# Fitting a minibinder to a loop and helix on a bacterial phosphatase

This site on a bacterial protein-tyrosine-phosphatase posed a mixed chemical problem. Hydrophobic side chains lay beside charged groups and the exposed backbone of a loop. Covering hydrophobic surface generally helps a binder, but burying polar groups costs energy unless new partners replace the water around them.

The target sequence: MLFLCTGNYYRSRFAEAYFRHLASERGLEWDADSSGLRPDPRNLGNLSVHTALECRRLSIAVDARPARVTSASDFRAASHVVAVKESEHRPLMRELFPDWEARVEYWEVHDLDIATPERTLAHLRTEVERLVERLESDGTSTSHP

The starting minibinder, 68 residues long: MHYSQKDYDAAEETIDAIVETGPDVPEMSKEETRRIFASQIAYFRRLNFRFWLLLVAEVEERFGYRIV

All structures and binding outcomes here came from computation, and none was measured.

In the starting model, the binder's first helix lay against target V49, A52 and L53, with binder E20 pairing with target R56. Its second helix met target Y9, the stretch from L44 to H50, and L112 and P117. Each variant was made from, and compared with, the best design up to that point, called the working design. Swaps always refer to binder residues.

## 1. E20->D and Q40->M

Combining E20->D with Q40->M greatly reduced predicted binding. Binder E20 had formed a salt bridge with target R56, while binder Q40 had hydrogen-bonded to target Y9 and the backbone of target L47 and V49. The variant could not be placed reliably. Aspartate's shorter reach and methionine's lack of an amide were both plausible causes.

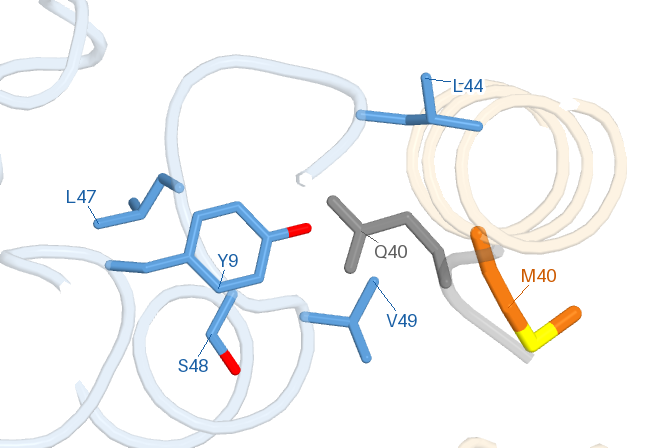
The Q40->M swap near target Y9, L47 and V49, with the old side chain gray, the new one orange and target residues blue. Each close-up shows one of several predicted models, with close polar atoms joined by dashes; the description keeps to bonds found in a majority of the models.

## 2. T21->L

With T21->L, predicted affinity fell sharply. The threonine, in the first helix, had rested against target L47 and A52 and hydrogen-bonded through its backbone to target N46. Leucine's forked end may have fitted this space poorly, though no dependable model of the complex emerged to show it.

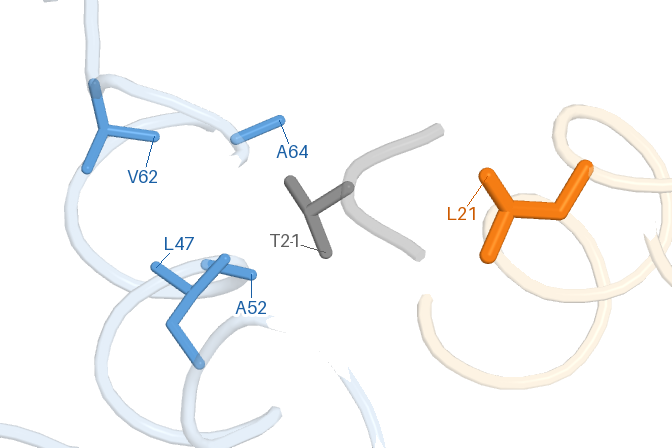
The T21->L variant laid onto the earlier design's pose, near target L47, A52, V62 and A64.

## 3. T14->L and I36->Y

The pair T14->L and I36->Y was inferior by the score. Binder T14 had sat against target L53, whereas leucine only grazed target V49 and L53. In the second helix, the new tyrosine made fuller contact with target L44 than isoleucine had. Other contacts formed too, but binder Q40 lost its hydrogen bonds to target Y9 and L47, which may have outweighed the gains.

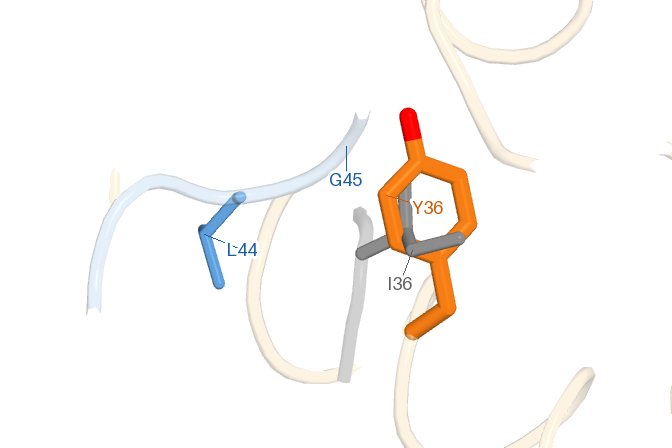
The I36->Y swap beside target L44 and G45.

## 4. E20->V and F44->K

After E20->V and F44->K, the modelled interaction became much weaker, with no trustworthy bound arrangement. Valine could not supply the salt bridge to target R56, and lysine put a charge where an aromatic ring had leaned on target H50. Either swap could have been responsible.

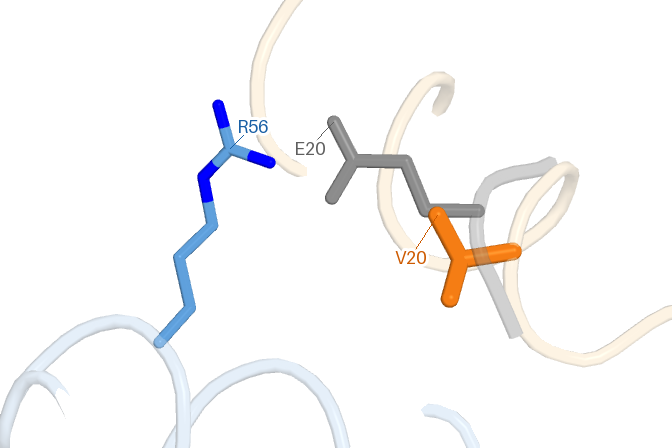
The E20->V swap beside target R56.

## 5. Q40->R

On its own, Q40->R was computed to be strongly unfavorable. Arginine kept the hydrogen bonds to target Y9 and the L47 backbone and added one to the target L44 backbone. However, it lost glutamine's bond to the target V49 backbone and its packing against target S48 and V49. Glutamine's side chain both donates and accepts hydrogen bonds, so the longer, donor-only arginine probably matched the loop less well.

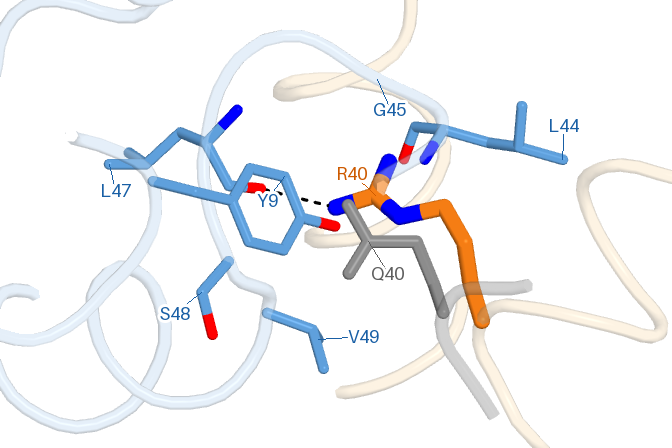
The Q40->R swap among target Y9, L44, L47, S48 and V49.

## 6. G22->N and I36->L

Combining G22->N with I36->L improved predicted binding. Glycine, in the loop after the first helix, had only brushed target N46, whereas asparagine hydrogen-bonded to that residue's backbone. Leucine settled against target L44, which isoleucine had scarcely reached, and binder Q40 gained a bond to the same residue's backbone. Polar and hydrophobic gains may both have contributed, and the two swaps entered the working design together.

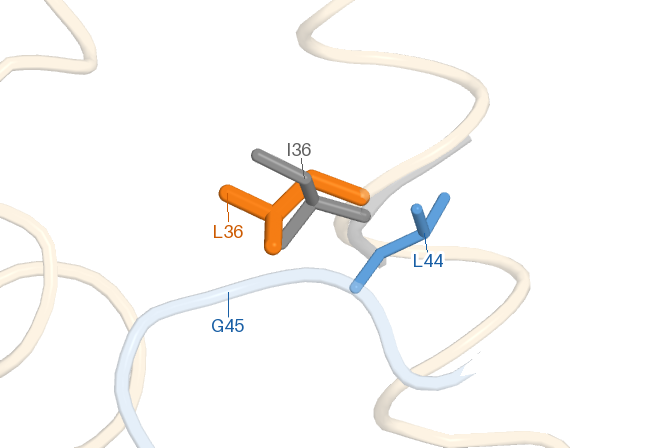
The I36->L swap beside target L44 and G45.

## 7. R35->A and Y43->I

With R35->A and Y43->I, both in the second helix, predicted affinity fell steeply. Alanine gave up arginine's glancing contact with target L44. The tyrosine had lain against target L112, but isoleucine merely skimmed target H50. Binder I18 also lost contact with target V49, and hydrogen bonds around target N46 rearranged, so the cost could not be assigned to one swap.

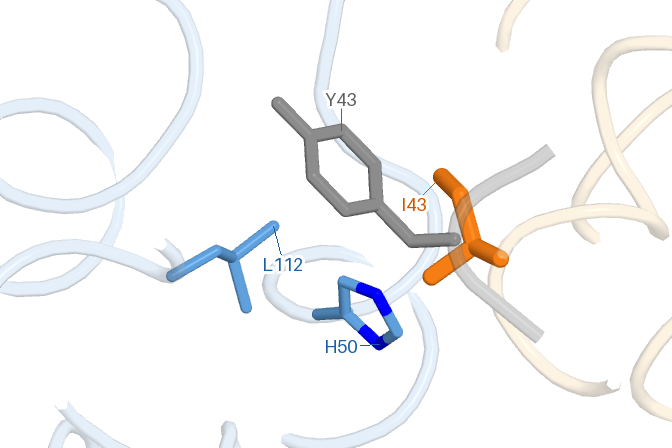
The Y43->I swap near target H50 and L112.

## 8. Q40->I

The Q40->I variant was far inferior by the score. Glutamine had linked target Y9 and the backbone of target L44, L47 and V49 through hydrogen bonds that a hydrocarbon side chain cannot make. The variant's position on the target was uncertain, but alongside the methionine and arginine results, it suggested a specific need for glutamine's amide.

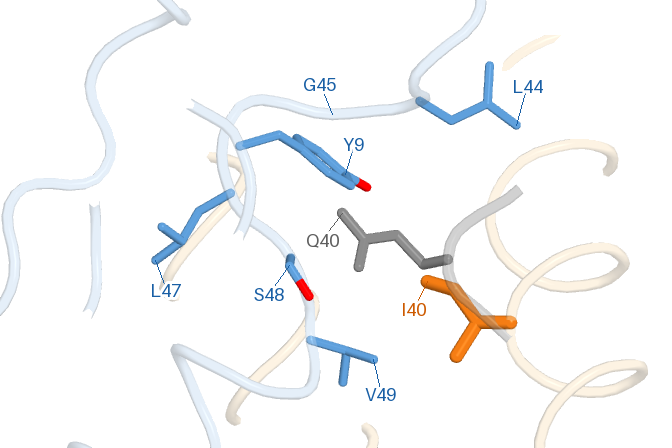
The Q40->I swap among target Y9, L44, L47 and V49.

## 9. E13->W

Introducing E13->W made the modelled interaction much weaker and left no reliable placement. In the working design, this first-helix glutamate had made only marginal contact with target L53 and R56, too little to explain the result. Added bulk or the loss of negative charge near the arginine may have mattered.

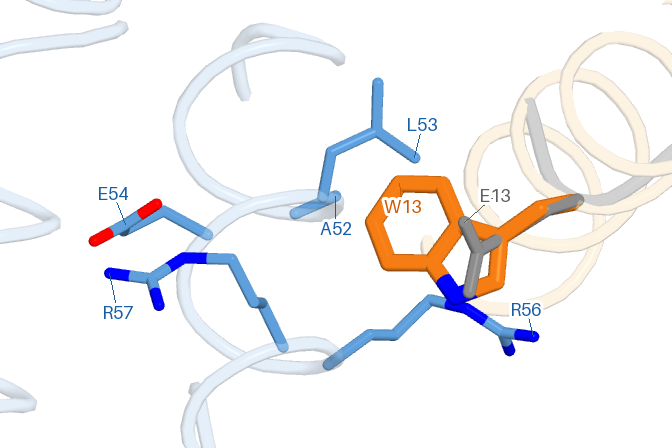
The E13->W variant laid onto the earlier design's pose, near target L53, R56 and R57.

## 10. T14->F

Predicted binding was reduced by T14->F. Threonine's contact with target L53 gave way to phenylalanine's contact with target V49. As in the variant containing T14->L, a larger hydrophobic residue engaged target L53 less well, suggesting that compact threonine suited this spot.

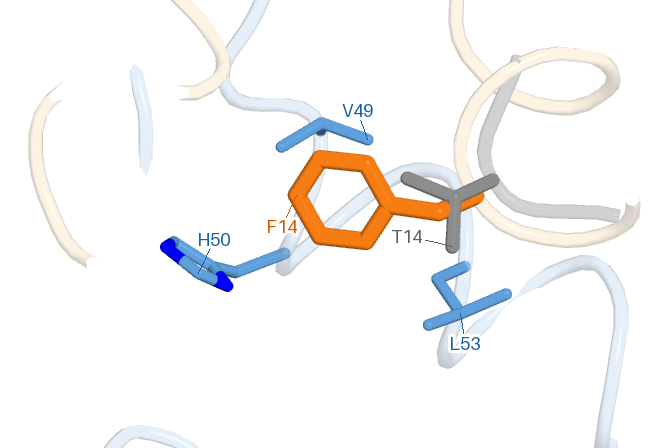
The T14->F swap near target V49, H50 and L53.

## 11. A17->W

The swap A17->W was computed to be highly unfavorable. Alanine had nestled against target L53, and tryptophan contacted both that residue and target R56. Binder S39 gained a hydrogen bond to the target L44 backbone, but binder E20 lost its salt bridge. The large ring probably interfered with that charge pair.

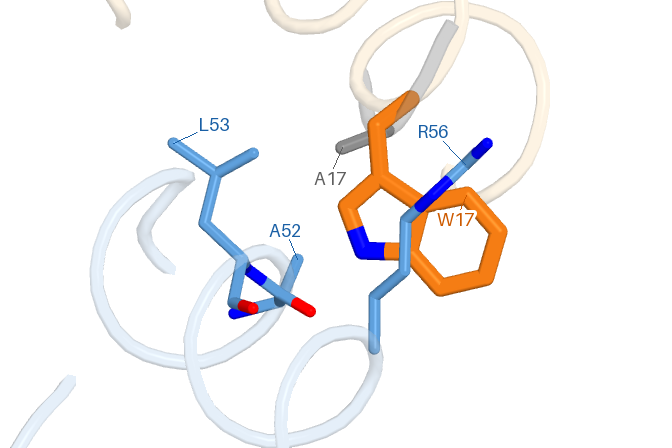
The A17->W swap near target A52, L53 and R56.

## 12. Y65->I

With Y65->I, predicted affinity rose. This position lay in a loop near the binder's C terminus, and neither residue touched the target consistently, so the contacts did not explain the gain. The swap joined G22->N and I36->L in the working design.

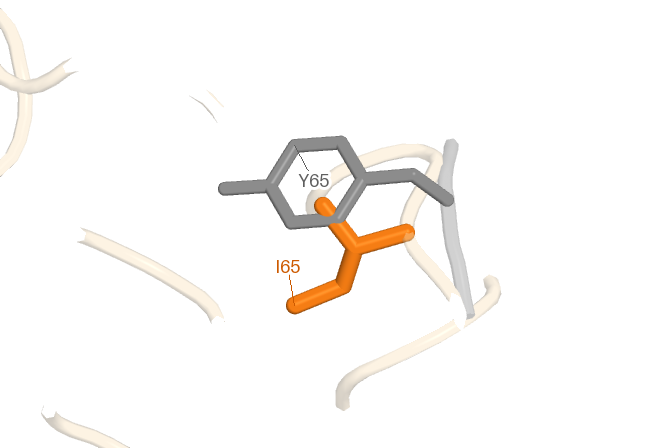
The Y65->I swap, with no target residue close enough to be drawn.

## 13. A17->W and E20->Y

Together, A17->W and E20->Y greatly reduced predicted binding, and no convincing complex resulted. The small residue against target L53 and the acidic partner of target R56 had both become bulky aromatics. Crowding and loss of the charge pair were likely factors, although A17->W had already been very costly alone.

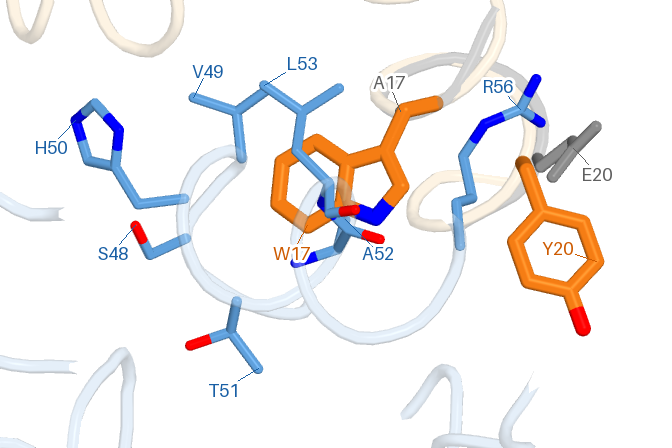
The variant with A17->W and E20->Y laid onto the earlier design's pose, near target A52, L53 and R56.

## 14. E20->W and S39->K

The modelled interaction weakened greatly with E20->W and S39->K. Tryptophan exchanged the salt bridge for contact with target L47, A52, V62 and A64, while lysine stayed against target L44, as serine had. The binder shifted, and its Q40 lost the hydrogen bond to target Y9. The added hydrophobic contact apparently could not offset these disruptions.

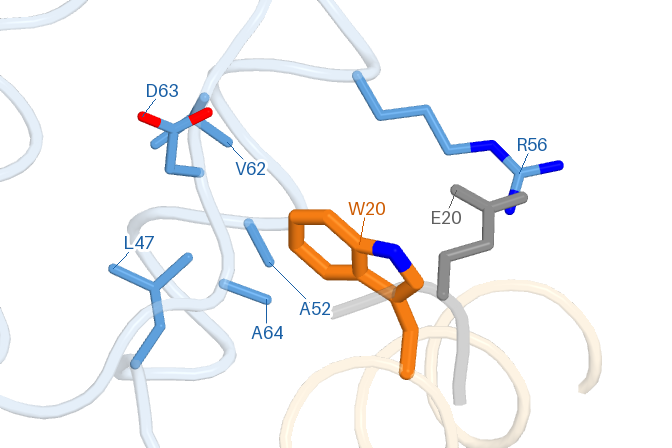
The E20->W swap among target L47, A52, R56, V62 and A64.

## 15. Y43->S

The Y43->S variant was superior by the score. In the working design, tyrosine had spread across target H50, L112 and P117. Serine instead hydrogen-bonded to target H50, and neighboring binder F44 gained contact with target V49. A small polar residue may have satisfied the histidine while letting the helix settle, a combination that isoleucine could not offer. This swap was carried forward.

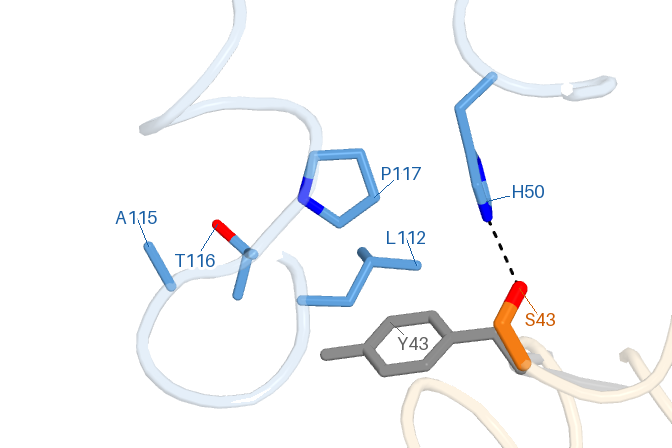
The Y43->S swap near target H50, L112 and P117.

## 16. T21->M

After T21->M, predicted binding was essentially unchanged. Methionine preserved the backbone hydrogen bond to target N46 and the contact with target L47, and also reached target V62. Its flexible, unbranched chain may explain why it was tolerated where leucine was not. The working design kept threonine.

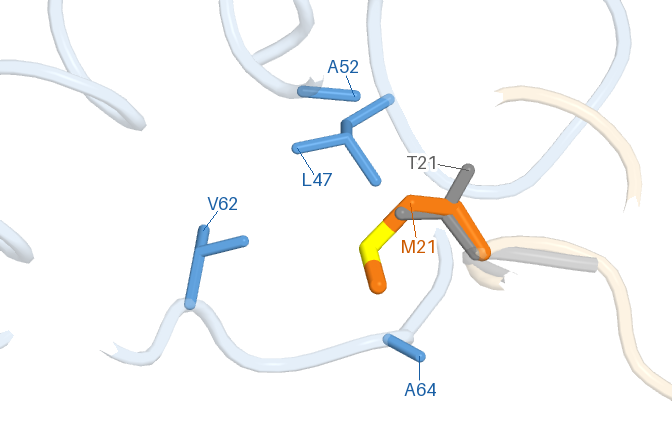
The T21->M swap near target L47, A52, V62 and A64.

## The final design and what the target favored

Variant 15 was the best overall, carrying G22->N, I36->L, Y43->S and Y65->I, and its predicted binding was greatly improved over the start.

Its sequence: MHYSQKDYDAAEETIDAIVETNPDVPEMSKEETRRLFASQIASFRRLNFRFWLLLVAEVEERFGIRIV

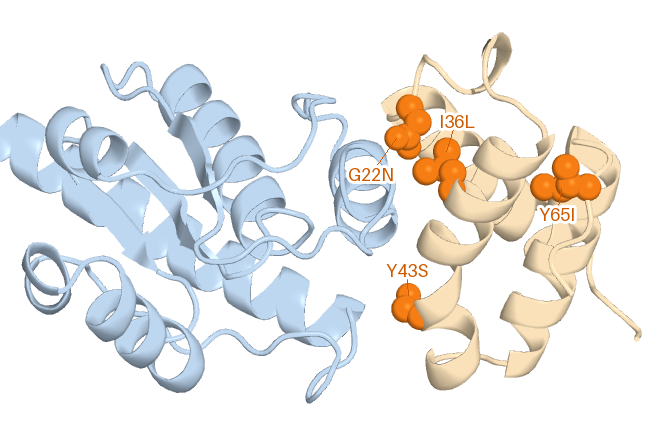
The whole final complex, with the target pale blue, the binder pale orange and side chains that differ from the start as orange spheres.

Along the target's loop, the predictions favored well-placed polar groups. Chief among them was binder Q40, bonding to target Y9 and the loop backbone, joined in the final model by binder N22 and S39. Binder L36 covered target L44, although its benefit was never separated from that of binder N22.

Along the target's helix, the predictions favored compact binder residues at 14 and 17 against target L53, and serine at 43 for target H50. Hydrophobic binder I18 and F44 covered target V49. Binder E13 and E20 both formed salt bridges with target R56 in the final model, supporting glutamate at each, though position 20 was never changed alone.

The predictions argued against replacing binder Q40, disturbing the charge pairing with target R56, or placing large aromatics at binder positions 13, 14 and 17. At binder position 21, they favored threonine or methionine over leucine.